User: The target is large ribosomal subunit protein uL29 from Chloroflexota: MAEMDDLRGLSDPDLADELENSQRALMNLRFRSATMQLSDAHAIRKARRRIARIYTIMRERELALATQ

The starting binder is a nanobody, numbered sequentially along its chain: QVQLVESGGGLVQPGGSLRLSCAASGSISNIVVMGWYRQAPGEQRESVASMFIIGVTKYADSVKGRFTISRDNAKNTVALQMNSLKPEDTAVYYCHALSVDDDDVDDYWGQGTQVTVSS

Structure prediction before any mutation:
Amino acid sequence: MAEMDDLRGLSDPDLADELENSQRALMNLRFRSATMQLSDAHAIRKARRRIARIYTIMRERELALATQ
Amino acid sequence: QVQLVESGGGLVQPGGSLRLSCAASGSISNIVVMGWYRQAPGEQRESVASMFIIGVTKYADSVKGRFTISRDNAKNTVALQMNSLKPEDTAVYYCHALSVDDDDVDDYWGQGTQVTVSS
Repeated sequence: MAEMDDLRGLSDPDLADELENSQRALMNLRFRSATMQLSDAHAIRKARRRIARIYTIMRERELALATQ
Repeated sequence: QVQLVESGGGLVQPGGSLRLSCAASGSISNIVVMGWYRQAPGEQRESVASMFIIGVTKYADSVKGRFTISRDNAKNTVALQMNSLKPEDTAVYYCHALSVDDDDVDDYWGQGTQVTVSS
């Protein structure tokens, strides 16, 4: 999947919005798991990976600014 | 383990100012966002201000122009300058950080500090 390419195409504000959306999704998934309503380990892993990918891009951009 | 520690809350008159500060104890590596949430009695906890590692800041509509989030020297420290305070800003304010380590995504919360705006 070209998920990283799609994320890298986002502006800084849009990337921040996507992080918030993914964080909210992860919180909801963890709440469902904790209340024994429905456990979807695959969805939780996927949400964590998306957040990690966003962090990687944000960190790269932060470092690039520091070298200018 | 790692804890967030808030300071700066208190009682202030309408129109007044307060500065909240939050520091992380120990080493929280890979913080992607830090910020502030607040919760008034009987209400849901809401995001007030956030600062992402790429320098983006976001504010709740109700506080835009009045509150300013800033990051201190250690990057594990954030402050919230609250100006032109209104009674509606009365709440417990919580510091928050989101940390990413490989696939581990963890939320860190402070204990909260009371802000009361009353004449």

Where is the site?

Expert: On the target's helices, around D12 to R30 and R45 to L65. Nothing here is measured: structures and outcomes alike come from prediction. Each design is compared with the incumbent, the best binder so far.

User: The first design has N to M at position 30 in CDR1 and S to Y at position 50 in CDR2. N30 hydrogen-bonds to target Y55, and S50 grazes target E20. Should I prioritize it?

Expert: No, predicted binding falls, and no reliable pose emerges. Methionine may miss the hydrogen bond, or tyrosine may crowd the interface.

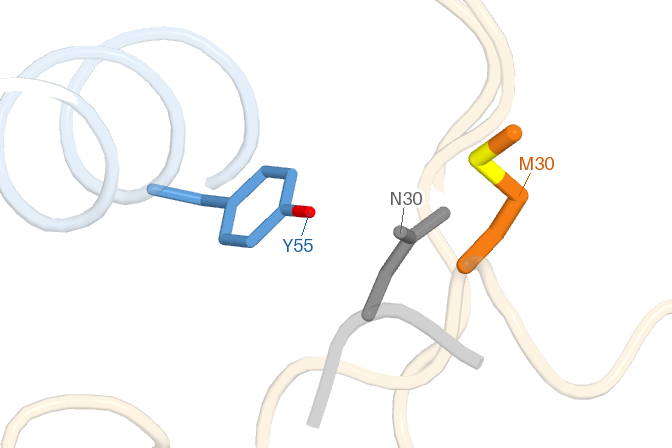
N to M at position 30 near target Y55, with the old side chain gray, the new one orange and target residues blue. Dashes in these pictures mark polar contacts in a single prediction; the text follows the consensus of the predictions, so the two can differ.

User: Take K to W at position 58 in CDR2, with H to Y at position 96 and D to V at position 107 in CDR3. K58 forms salt bridges with target D17 and E20, H96 brushes target Q23, and D107 hydrogen-bonds to it. What is the net effect?

Expert: A large predicted loss, with no dependable pose. Removing both the salt bridges and the hydrogen bond is a plausible cause.

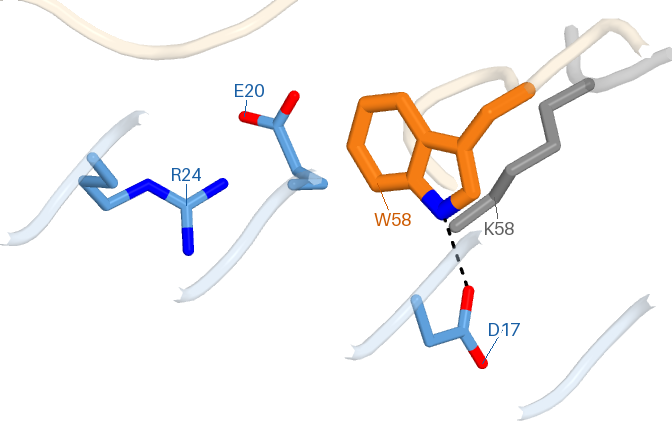
K to W at position 58, with target D17, E20 and R24.

User: Consider F to R at position 52, I to N at position 54 and L to S at position 98. F52 rests on target A16, L19, E20 and M58, I54 on target D12 and M58, and L98 on target Q23. Does this impair binding?

Expert: Yes, in the prediction. The binder shifts, R52 and N54 engage target E62, and S98 has no lasting partner. The new polar contacts apparently cannot make up for the lost hydrophobic packing.

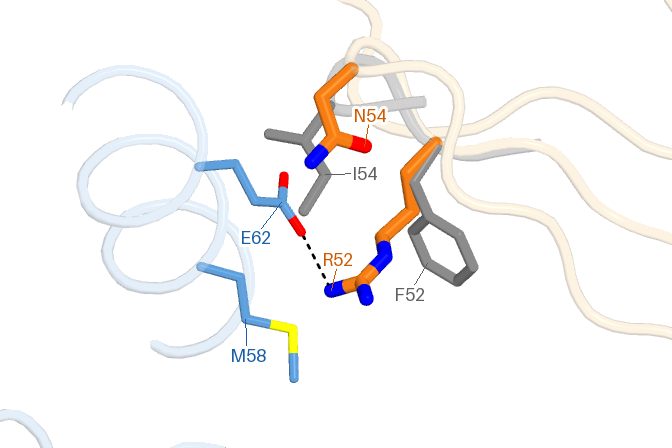
F to R at position 52 and I to N at position 54, with target M58 and E62 and the old binder overlaid on the new pose.

User: V32 in CDR1 touches target L19 and Y55. Does V to A at position 32 destabilize the association?

Expert: No, the modelled association becomes more stable, making this the incumbent. A32 touches only Y55, and binder I53 reaches target E62. The smaller side chain probably lets the loops settle more comfortably.

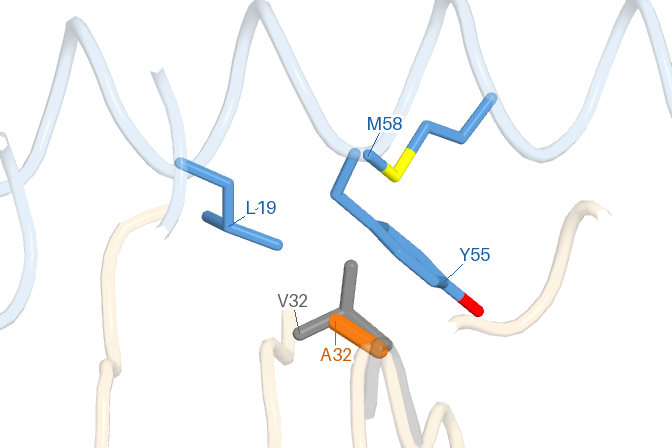
V to A at position 32, with target L19, Y55 and M58.

User: How does binding shift with S to F at position 29 and D to G at position 102? S29 has no steady partner, and D102 skims target A52.

Expert: Predicted binding hardly shifts, so the incumbent stays. F29 and G102 remain just as peripheral, which probably explains it.

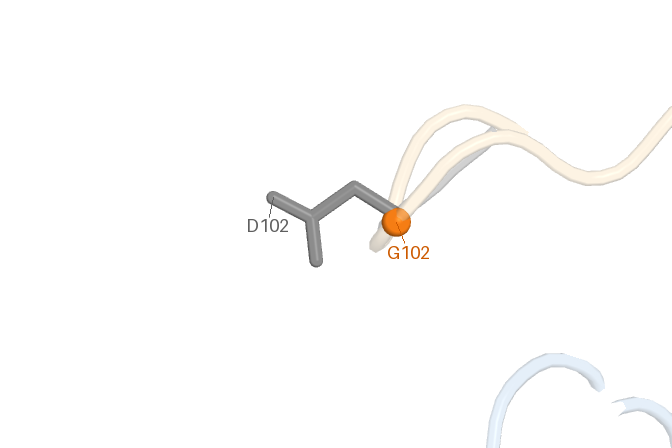
D to G at position 102, with no target residue close enough to draw.

User: The backbone of D103 in CDR3 hydrogen-bonds to target R48. Is D to E at position 103 worth prioritizing?

Expert: Not particularly: expected binding is about the same, and the incumbent stays. Glutamate keeps that bond and reaches target R49 for packing and a salt bridge, perhaps too exposed to water to add much.

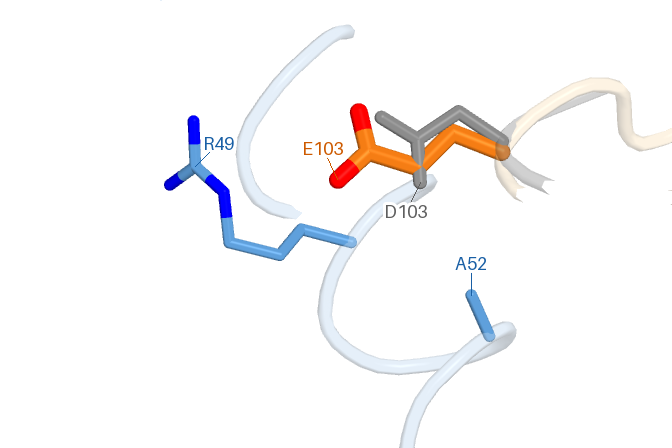
D to E at position 103, with target R49 and A52.

User: What is the net effect of I to L at position 54 with D to Y at position 107? I54 touches target D12 and M58, and D107 hydrogen-bonds to target Q23.

Expert: A predicted loss. L54 adds target R61 and E62, while Y107 bonds to the backbone of target Q23 and lies against L26 and M27. But binder H96 loses a hydrogen bond to Q23, and binder I53 leaves E62. The added packing may displace better contacts.

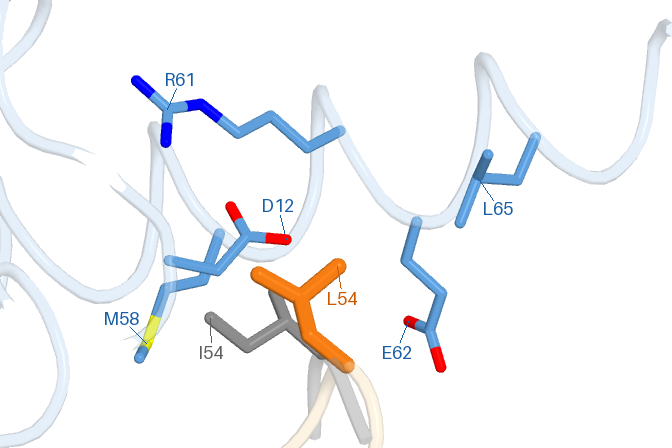
I to L at position 54, with target D12, M58, R61, E62 and L65.

User: Do S to H at position 99 and D to E at position 103 impair binding? S99 has no steady contact, and D103 has its backbone bond to target R48.

Expert: No, predicted binding improves, and this becomes the incumbent. E103 again reaches target R49. H99 finds no partner, but binder L98 gains target L19 and binder V100 gains target I51. Since E103 alone is neutral, H99 may help shape CDR3, independently or with it.

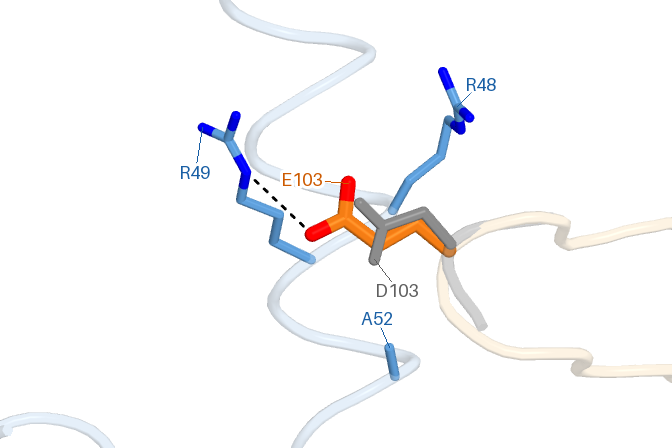
D to E at position 103, with target R48, R49 and A52.

User: Take I to Y at position 54, D to R at position 101 and D to G at position 102. I54 sits on target D12 and M58, D101 has no steady partner, and D102 grazes target A52. Is the association less stable?

Expert: No, it is computed to be more stable, and all three carry forward. Y54 hydrogen-bonds to the backbone of target D12 and A16 and packs against D12, L15, M58, R61 and E62. R101 and G102 add no contacts. A ring with a hydroxyl plausibly suits this partly polar patch, though no design isolates it.

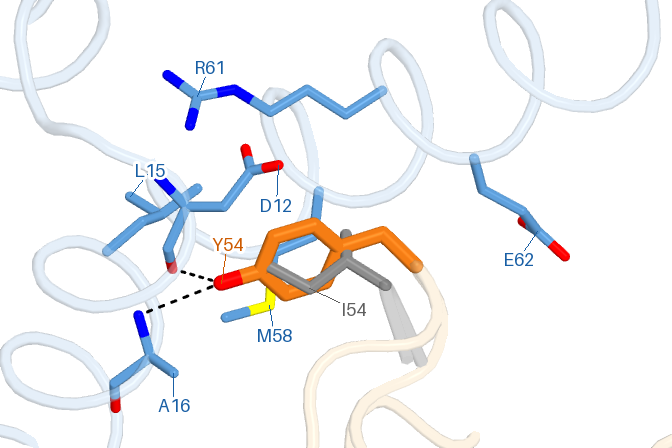
I to Y at position 54, with target D12, L15, A16, M58, R61 and E62.

User: N30 now only brushes target Y55, as G102 does target A52. How does binding shift with N to K at position 30 and G to A at position 102?

Expert: Sharply downward in the prediction, leaving no trustworthy pose. Such faint contacts do not explain the drop.

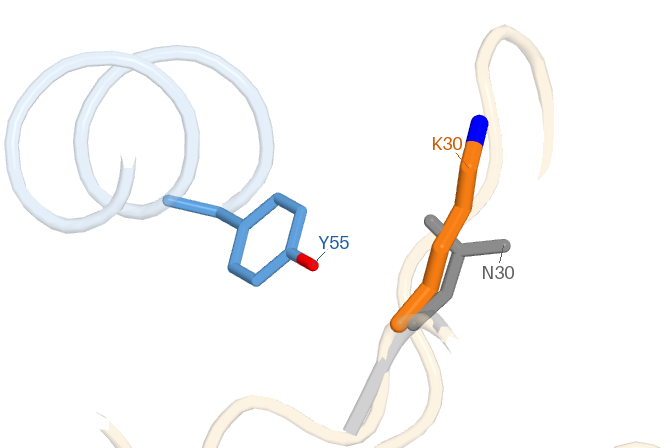
N to K at position 30, with target Y55.

User: Should I prioritize H to S at position 96 with E to M at position 103? H96 hydrogen-bonds to target Q23, while E103 touches target R49 and bonds through its backbone to R48.

Expert: There is no particular reason to: modelled binding is about level, and the incumbent stays. S96 loses Q23. M103 keeps the backbone bond and lies along target R45, R48 and R49, suggesting that charge is dispensable here.

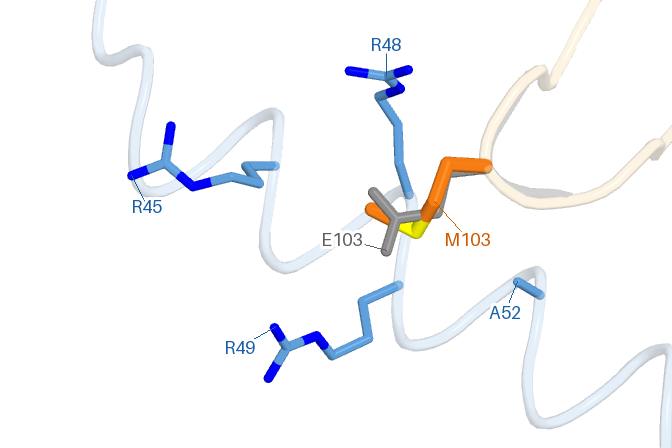
E to M at position 103, with target R45, R48, R49 and A52.

User: What is the net effect of Y to W at position 54 and L to A at position 98? Y54 bonds to the target backbone at D12 and A16, and L98 touches target L19 and Q23.

Expert: A large predicted loss. The pose moves, putting W54 against target M58, R59 and E62, and A98 against target Y55. Losing the hydroxyl and the leucine's bulk may release two anchors at once.

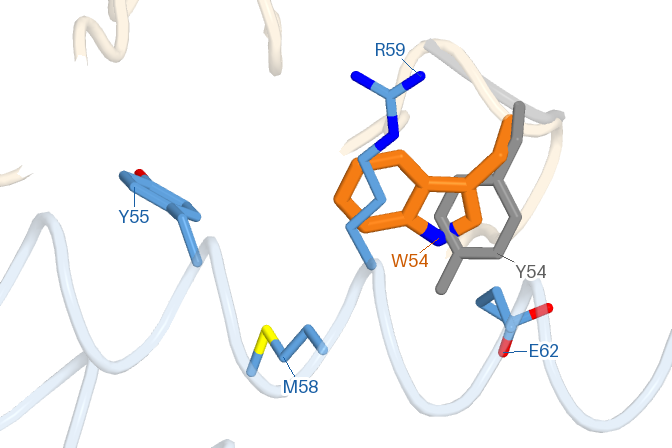
Y to W at position 54, with target Y55, M58, R59 and E62 and the old binder overlaid on the new pose.

User: A32 rests against target Y55. Does A to L at position 32 impair binding?

Expert: Yes, severely in the prediction, and the pose becomes uncertain. Alanine beats both valine and leucine, which suggests a tight space.

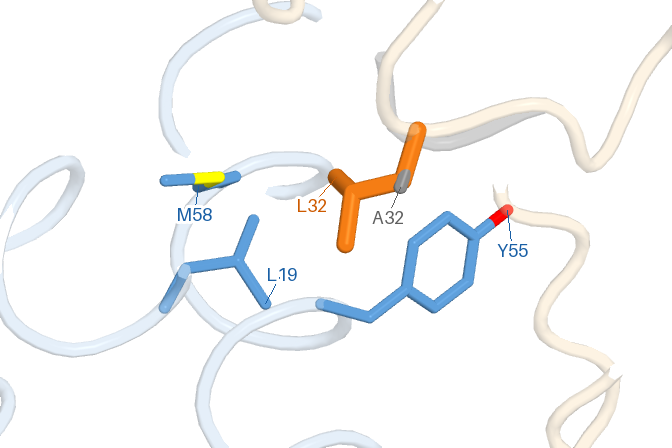
A to L at position 32, with target L19, Y55 and M58.

User: Do F to D at position 52 and D to F at position 107 destabilize the association? F52 covers target A16, L19, E20 and M58, and D107 hydrogen-bonds to target Q23.

Expert: Yes, the modelled association is far less stable. D52 retains only M58, F107 trades the hydrogen bond for packing on target Q23, L26, M27 and R30, and binder Y54 loses both backbone bonds. Aspartate probably suits this greasy patch beside E20 poorly.

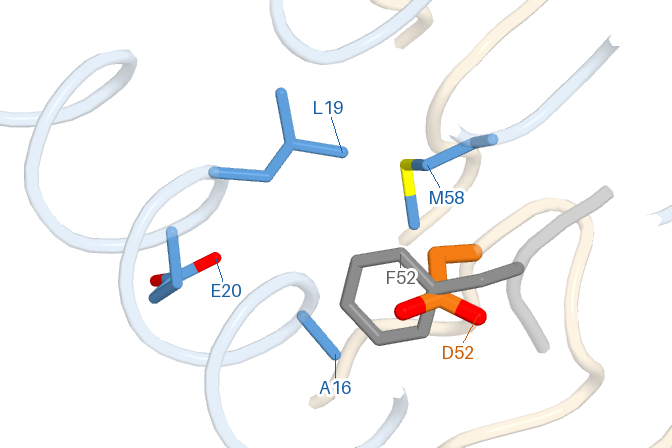
F to D at position 52, with target A16, L19, E20 and M58.

User: How does binding shift with F to L at position 52 and V to L at position 105? F52 has those same four partners, while V105 touches target L26 and I51 and bonds through its backbone to R30.

Expert: Predicted binding drops steeply, without a credible pose. Both positions stay hydrophobic, so shape may matter: leucine could underfill one site or overfill the other.

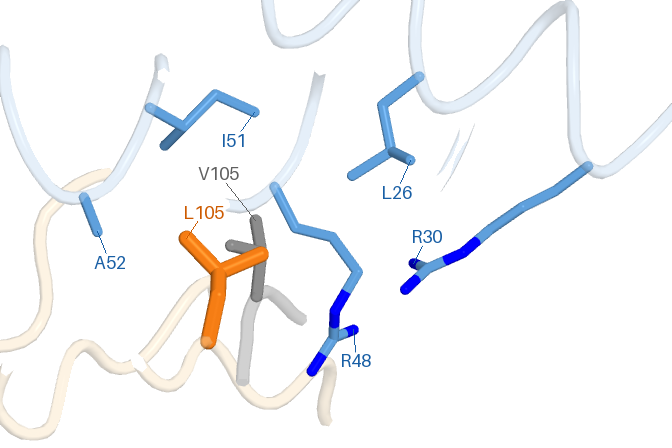
V to L at position 105, with target L26, R30, R48, I51 and A52.

User: V100 nestles against target I51 and Y55. Should I prioritize V to H at position 100?

Expert: No, expected binding falls heavily, and no convincing pose remains. Histidine is likely too large or too polar for this hydrophobic spot.

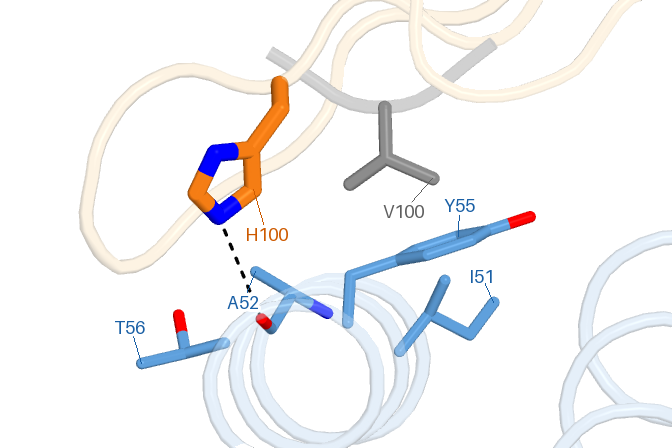
V to H at position 100, with target I51, A52, Y55 and T56.

User: What is the net effect of F to Y at position 52, where F52 contacts target A16, L19, E20 and M58?

Expert: Essentially none is predicted, so the incumbent stays. Y52 hydrogen-bonds to the backbone of A16 and packs on A16, L19 and M58, but no longer on E20. Keeping the ring probably preserves the fit.

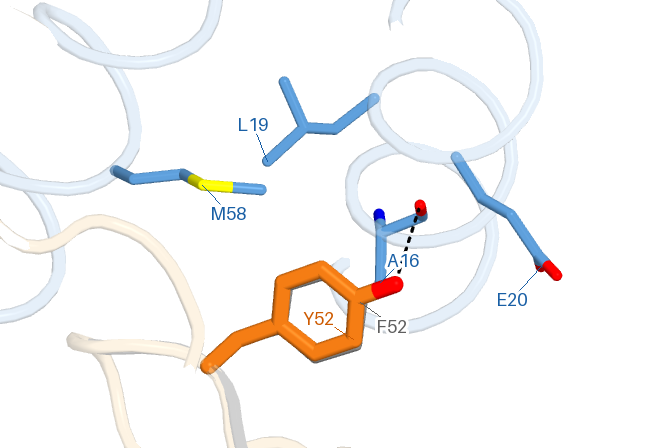
F to Y at position 52, with target A16, L19, E20 and M58.

User: Which design is best overall?

Expert: The one carrying A32, Y54, H99, R101, G102 and E103. It is predicted to bind far better than the start, with a confidently modelled interface.

Its sequence is: QVQLVESGGGLVQPGGSLRLSCAASGSISNIAVMGWYRQAPGEQRESVASMFIYGVTKYADSVKGRFTISRDNAKNTVALQMNSLKPEDTAVYYCHALHVRGEDVDDYWGQGTQVTVSS

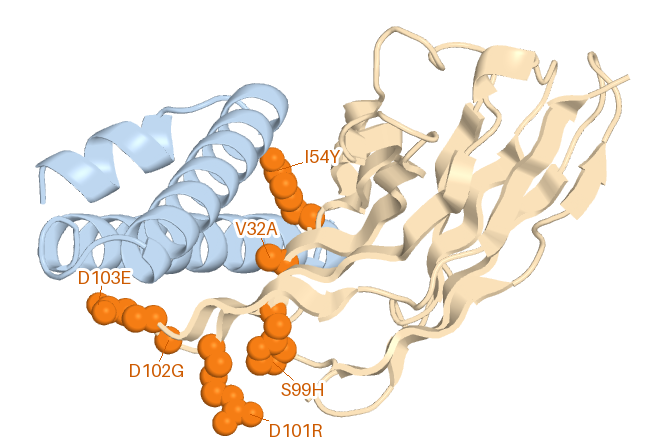
The final complex, target pale blue and binder pale orange, with side chains that differ from the start as orange spheres.

User: What does this target want from a binder?

Expert: The predictions favor small alanine at binder position 32 and compact valine at 100, both against target Y55. They favor an aromatic ring at 52, over target A16, L19 and M58, and tyrosine at 54, reaching the target backbone.

They also support keeping L98 and V105 for packing, K58 for target D17 and E20, and D107 for target Q23, although these positions, like 54, change only alongside others. Position 103 bonds through its backbone and tolerates different side chains.

They disfavor bulk at 32 and 100, and designs that put a charge at 52 or replace N30 or D107. Extra contacts alone do not reliably improve predicted binding.